The starting design is a nanobody (VHH) of 124 residues, and its target is a DUF86 domain-containing protein from Cyanophyceae, possibly a single domain of it. The nanobody does not settle into any well-defined position on the target. All structures and effects on binding described here are computed, and none has been tested by experiment.

Target sequence: MENNDEKLSAILYQITIIGEATKRLSVIFRQQHPEIPWREMAGMRDVIVHKYDQLDLDVVWDIVENKLTELLKAIAPLL

Starting design: QVKLEESGGGLVQAGGSLRLSCAASERISGIYFLAWFRQAPGAEREFVAVIISKSGNTYYADSVKGRFTISRDNAKVTVYLQMNNLKREDTAVYFCAVLDFGDDPDYFPLDAYWGQGTQVTVSS

Backbone model:
Amino acid sequence: MENNDEKLSAILYQITIIGEATKRLSVIFRQQHPEIPWREMAGMRDVIVHKYDQLDLDVVWDIVENKLTELLKAIAPLL
Amino acid sequence: QVKLEESGGGLVQAGGSLRLSCAASERISGIYFLAWFRQAPGAEREFVAVIISKSGNTYYADSVKGRFTISRDNAKVTVYLQMNNLKREDTAVYFCAVLDFGDDPDYFPLDAYWGQGTQVTVSS
Repeated sequence: MENNDEKLSAILYQITIIGEATKRLSVIFRQQHPEIPWREMAGMRDVIVHKYDQLDLDVVWDIVENKLTELLKAIAPLL
Repeated sequence: QVKLEESGGGLVQAGGSLRLSCAASERISGIYFLAWFRQAPGAEREFVAVIISKSGNTYYADSVKGRFTISRDNAKVTVYLQMNNLKREDTAVYFCAVLDFGDDPDYFPLDAYWGQGTQVTVSS
């Protein structure tokens, strides 16, 4: 079981890695790849923000590690 | 493109204080986190403190709780880190970061912006 400090650190660091990886995603790229669930990703972002502020960090961690990481793996070959 | 500029680092004796500042080059709309990270020589970058733009809530790494205070200027995207009671283990390059979550319903616009870093060195 991780304490809140370790979870806060790991989550924010992982979010920065994701943010660096997604900087190259343009509007045109998103339009060319409708098979990627862009709306679902935006919904995950909304949950992350709300749950992080509520310190429900297990929910945030699950989204980051299991949902967003998997989506980035699918996007990387297309870049 | 948002650019971040840190300032306020330097050499300070243990027990002393420093105040770091970080200014963004432009306003950020929507929801964003303002954070400080640090990286000691030979170590990975680690979280220090964060402030949530909407709620104003703050969170800190255990190693700095009670000694560091993160704050911001509501009129500008400027974040501060007040560091009191500094210890040798606080020696690091300190980076500010903006995590921009935006509000686009059709796109996940998590953009991470980093400053260049400001050195803090705590001597015995």

Residues are numbered sequentially along each chain rather than by an antibody scheme. Each mutant is built on and compared with the parent sequence, the best design up to that point.

## Mutant 1: S55K+G102T+P109E

The first mutant modeled is S55K+G102T+P109E, which appears to impair binding. It adds a positive charge to CDR2, and a branched side chain and a negative charge to CDR3. Neither design docks reliably, so contacts cannot explain the loss, and no single edit can be blamed.

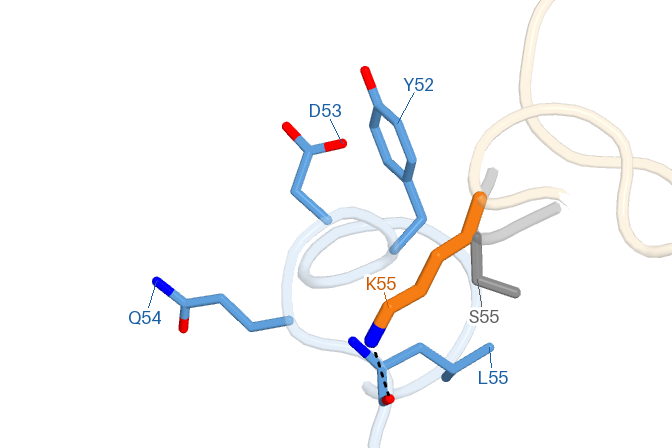
S55K is shown near target Y52, D53, Q54 and L55, with the old binder laid onto the new pose, the old side chain gray, the new one orange and target residues blue. In every panel, a dashed line is a polar contact in that particular model; the description keeps to bonds found in a majority of the models.

## Mutant 2: N57G

Given N57G, the model expects diminished binding. Glycine removes a hydrogen-bonding amide from CDR2 and allows more backbone flexibility. The placement stays uncertain, so the decline cannot be traced to a lost contact.

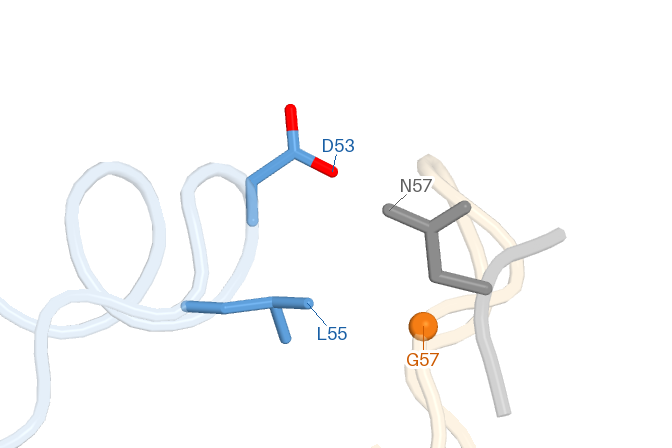
N57G is shown with target D53 and L55.

## Mutant 3: N57L

In the model, the N57L mutant seems to bind less strongly than the parent sequence. Leucine is close to asparagine in size but nonpolar. With glycine also scoring lower, this position may prefer a polar group, although there is still no dependable pose to support that inference.

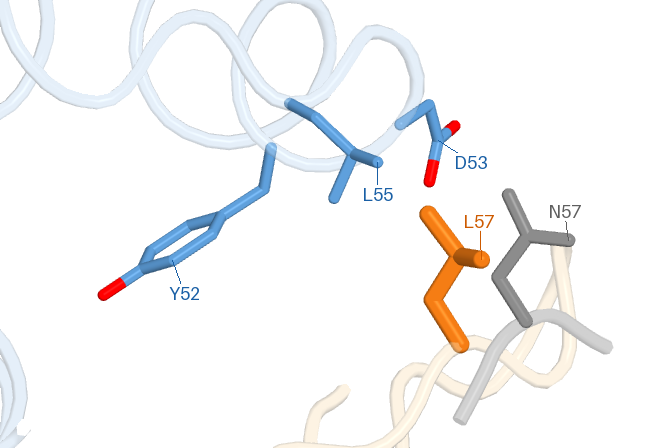
N57L is shown with target Y52, D53 and L55.

## Mutant 4: F33Y

Against the parent sequence, the F33Y mutant loses on predicted affinity. The edit adds a hydroxyl to an aromatic ring in CDR1. Such a group is costly to bury without a partner, but neither pose is certain enough to tell whether that happens here.

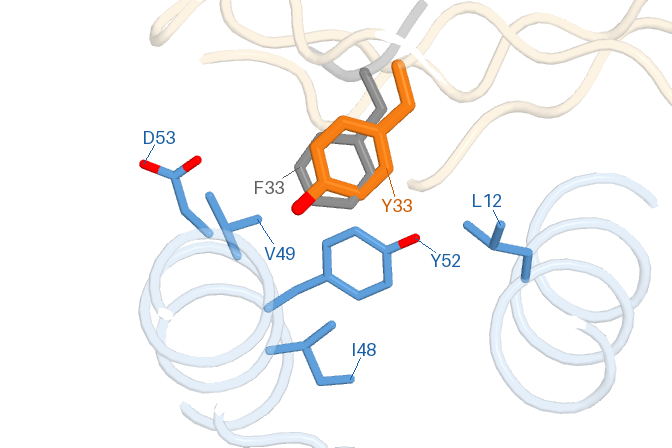
F33Y is shown with target L12, I48, V49, Y52 and D53.

## Mutant 5: L110F

In silico, L110F should raise affinity for the target. Where the leucine design had no settled pose, binder F110 in CDR3 now rests against target I15, I18 and G19 and makes a backbone hydrogen bond with T22. Glycine leaves room on a helix face, and the broad ring probably fills this nonpolar patch well enough to anchor the loop. L110F is carried forward.

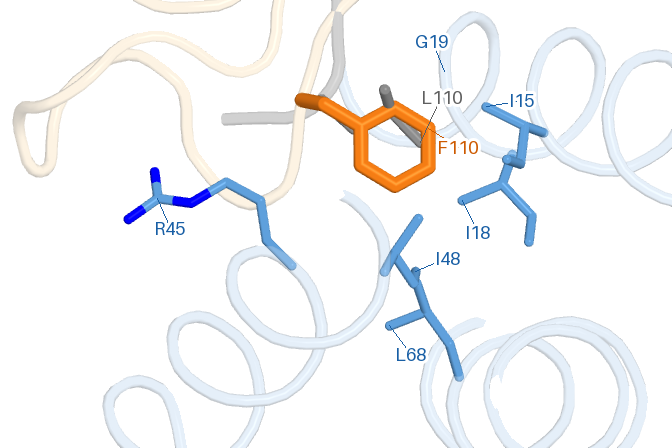
L110F is shown with target I15, I18, G19, R45, I48 and L68.

## Mutant 6: Y107D

Y107D is predicted to weaken binding greatly. In the parent sequence, CDR3 residue Y107 makes a backbone hydrogen bond with target R45, whereas the mutant has no reliable pose. Aspartate might seem a natural partner for arginine, but the result suggests that the ring matters more, perhaps by supporting the loop's shape.

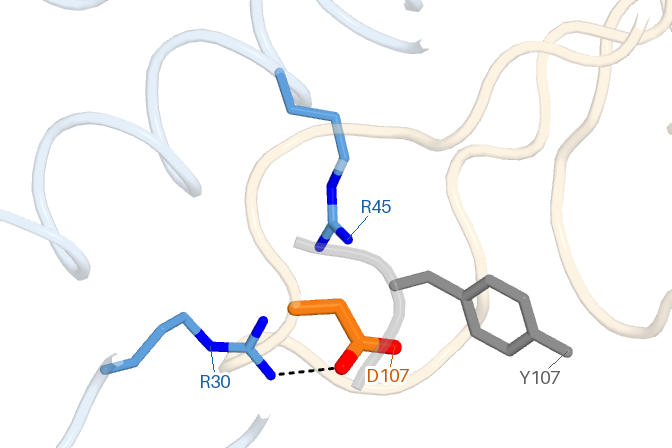
Y107D is shown with target R30 and R45.

## Mutant 7: D111E

Modeled next is D111E, which appears to enhance binding. Binder D111 in CDR3 only grazes target G19, T22 and K23, while E111 lies against K23. Elsewhere, binder L99 gains contact with target L12. The extra methylene plausibly gives the acidic side chain better reach toward the lysine, although no salt bridge is evident. D111E joins L110F in the parent sequence.

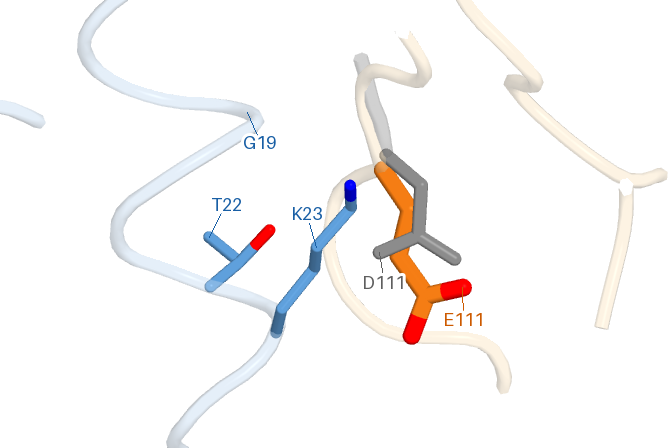
D111E is shown with target G19, T22 and K23.

## Mutant 8: I52V+N57A+G102K

With I52V+N57A+G102K, the model expects sharply diminished binding. In the parent sequence, binder I52 in CDR2 leans on target Y52 and D53, binder N57 hydrogen-bonds to D53, and binder G102 brushes target R45. The mutant loses its defined pose. Reduced packing, a missing hydrogen-bond donor and a lysine placed near an arginine could each contribute, and their effects cannot be separated.

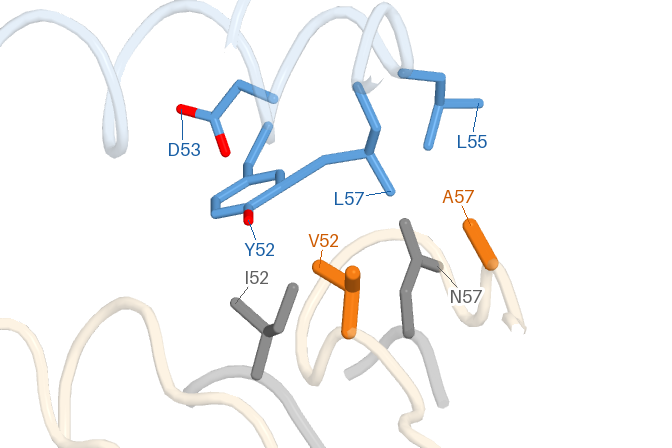
I52V and N57A are shown with target Y52, D53, L55 and L57.

## Mutant 9: V50Y+I52W+N57H

The V50Y+I52W+N57H mutant seems, by prediction, to bind far less strongly than the parent sequence. Rings replace three compact CDR2 side chains: V50 against target L12, I52 against target Y52 and D53, and N57, which hydrogen-bonds to D53. No dependable placement remains. Crowding is a reasonable explanation, though it cannot be assigned to any one edit.

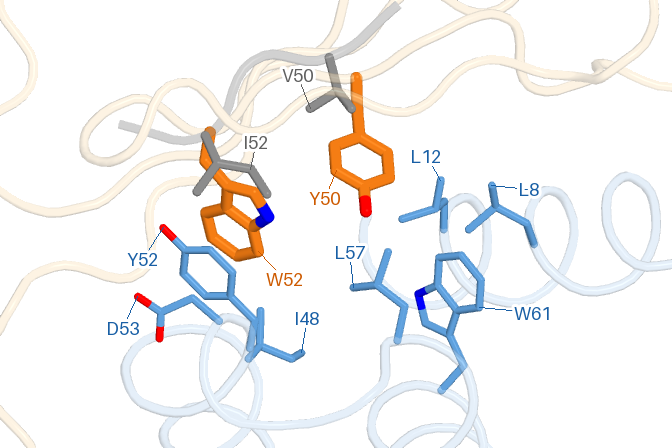
V50Y and I52W are shown with target L8, L12, I48, Y52, D53, L57 and W61.

## Mutant 10: N57S

Compared with the parent sequence, the N57S mutant loses on computed affinity. Serine keeps the hydrogen bond to target D53, and binder D106 gains a salt bridge with target R39. However, binder Y59 loses its hydrogen bond to D53, and binder Y107 its backbone bond with target R45. A polar group alone thus seems insufficient, and the length and shape of asparagine may help position its neighbors.

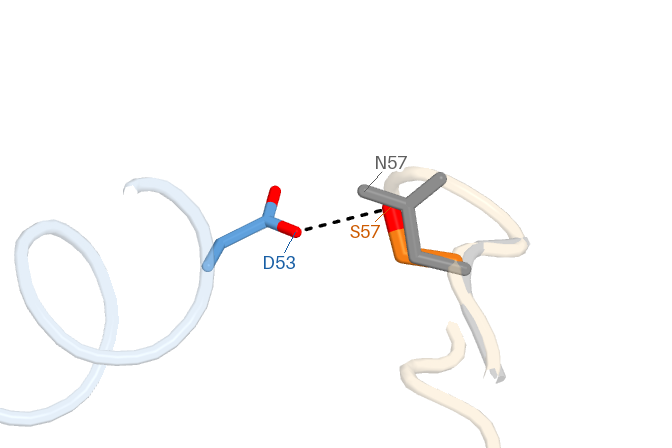
N57S is shown with target D53.

## Mutant 11: F33L

In silico, F33L should lower affinity substantially. Binder F33 in CDR1 sits against target Y52, and with leucine the complex is no longer well defined. Since tyrosine also fared worse in the starting design, the site seems to suit an aromatic ring without a polar tip.

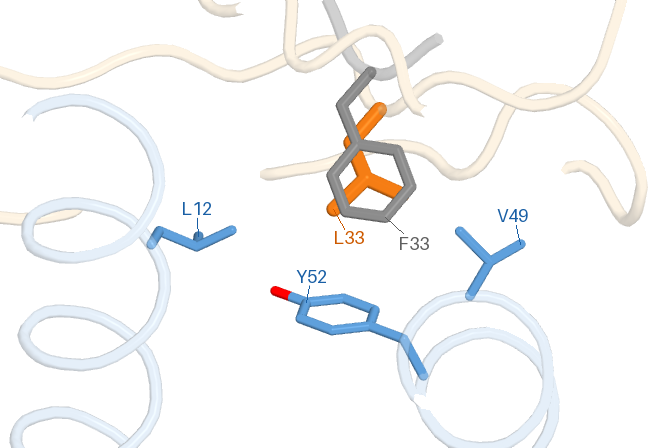
F33L is shown with target L12, V49 and Y52.

## Mutant 12: F101W

F101W is predicted to weaken binding markedly. Binder F101 in CDR3 nestles against target R45 and V49 and forms a backbone hydrogen bond with R45. The mutant fails to dock convincingly. Tryptophan retains aromatic character, but its fused rings may be too large for this space.

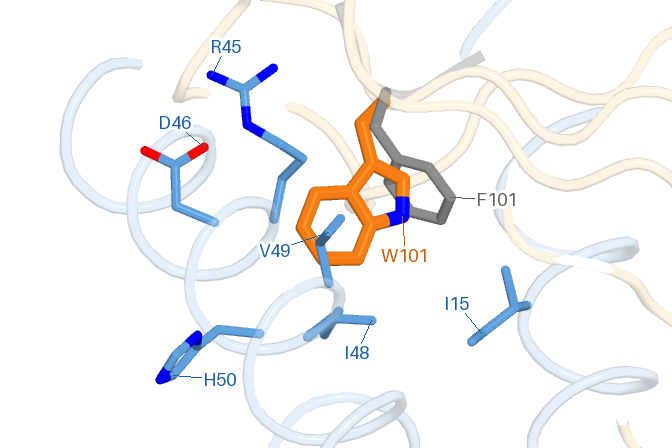
F101W is shown with target I15, R45, D46, I48, V49 and H50, with the mutant laid onto the earlier design's pose.

## Mutant 13: F110H

The edit modeled here is F110H, and it appears to impair binding severely. In the parent sequence, binder F110 contacts target I15, I18, G19, R45 and L68, with a backbone hydrogen bond to T22. Histidine leaves the pose unresolved. Its smaller, polar ring probably suits this largely nonpolar pocket poorly. Together with the earlier comparison to leucine, this suggests a need for both a broad ring and hydrophobicity.

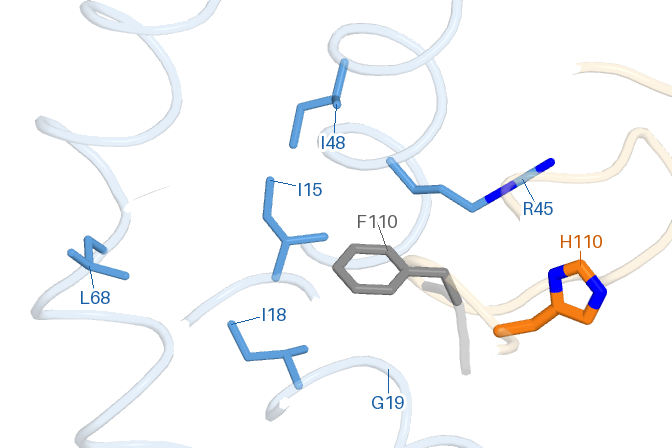
F110H is shown with target I15, I18, G19, R45, I48 and L68.

## Mutant 14: I31P+D103E+P109Q

Given I31P+D103E+P109Q, the model expects greatly improved binding. In CDR1, packing of I31 on target V49 fades to a light touch with proline. In CDR3, D103 has no persistent contact, while E103 just reaches target R45. Position 109 exchanges packing on target T22 for a backbone hydrogen bond with R45.

Elsewhere, binder N57 gains packing on target D53, binder F101 reaches target I15, and binder D106 forms a salt bridge with target R39. The backbone bond from binder Y107 to R45 and the contact of binder E111 with target K23 are lost. Removing proline from CDR3 may let the loop reseat, since glutamine frees a backbone amide and relaxes its geometry, but no mutant isolates that edit. All three are carried forward.

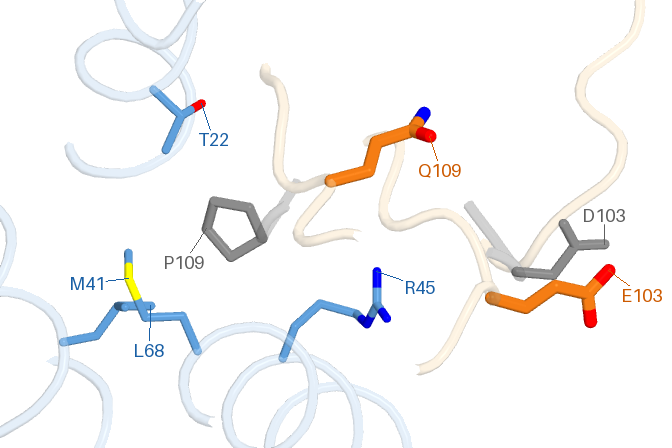
P109Q and D103E are shown with target T22, M41, R45 and L68.

## Mutant 15: S55L

The S55L mutant seems to bind much less strongly than the parent sequence in the model. Binder S55 in CDR2 hydrogen-bonds to target D53, and the mutant has no trustworthy pose. Leucine lacks the hydroxyl and probably puts nonpolar bulk beside a carboxylate that needs polar partners.

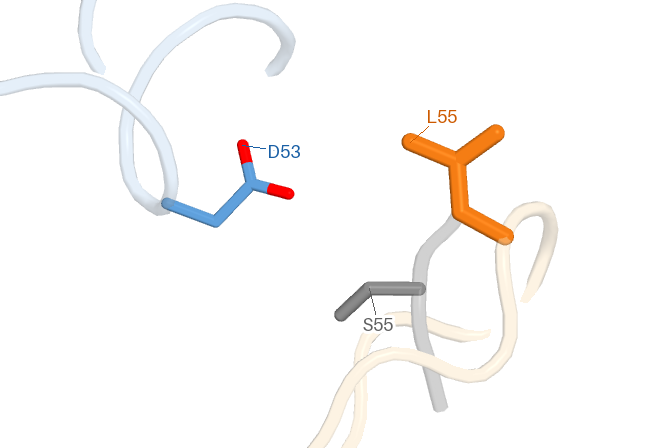
S55L is shown with target D53.

## Mutant 16: S55I

Against the parent sequence, the S55I mutant loses heavily on predicted affinity. Isoleucine likewise removes the side-chain hydrogen bond to target D53, and the pose again becomes uncertain. Similar results from two differently branched side chains suggest that the problem is the loss of a small polar group.

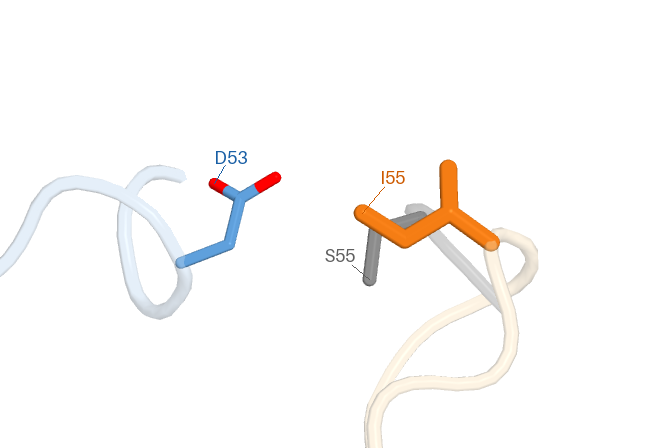
S55I is shown with target D53.

## The final design

The best design is mutant 14, which carries I31P+D103E+P109Q+L110F+D111E relative to the start. It has a confidently modeled interface and is predicted to bind far better than the starting design.

Final design: QVKLEESGGGLVQAGGSLRLSCAASERISGPYFLAWFRQAPGAEREFVAVIISKSGNTYYADSVKGRFTISRDNAKVTVYLQMNNLKREDTAVYFCAVLDFGEDPDYFQFEAYWGQGTQVTVSS

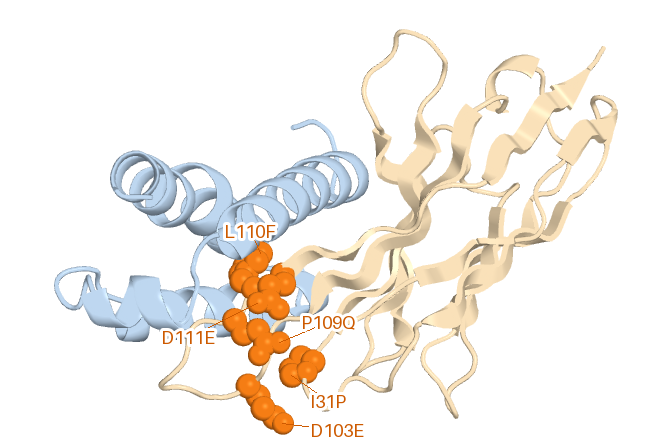
The whole final complex is shown with the target pale blue, the binder pale orange and the side chains that differ from the start as orange spheres.

The predictions favor a binder that covers the target's largely helical face with nonpolar side chains of the right size. In CDR3, phenylalanine at 110 fills the pocket around target I15, I18, G19, I48 and L68, and phenylalanine at 101 lies against target I15, R45 and V49. Binder F108, which was never varied, covers target T22, L25, M41, A42, R45 and L68. Target L12 is enclosed by binder F33, V50 and L99 and the framework residues F37 and F47, while framework W114 meets target T16 and E20.

Polar contacts center on target D53 and R45. D53 takes hydrogen bonds from binder S55, N57 and Y59, with serine preferred at 55 and asparagine at 57 among the residues tried. R45 forms backbone hydrogen bonds with binder F101, D104 and Q109, so the shape of CDR3 probably matters as much as its charge. Binder D106 pairs with target R39, and binder K65 with target D5, although binder D62 places a like charge close to D5. Glutamate is favored over aspartate at binder 111, even though its contact with target K23 does not persist.

The predictions disfavor nonpolar replacements at binder 55 and 57, several bulky additions to CDR2 at once, and aspartate in place of Y107. They also argue against treating hydrophobic or aromatic residues as interchangeable: phenylalanine is preferred to tyrosine or leucine at 33, to tryptophan at 101, and to leucine or histidine at 110.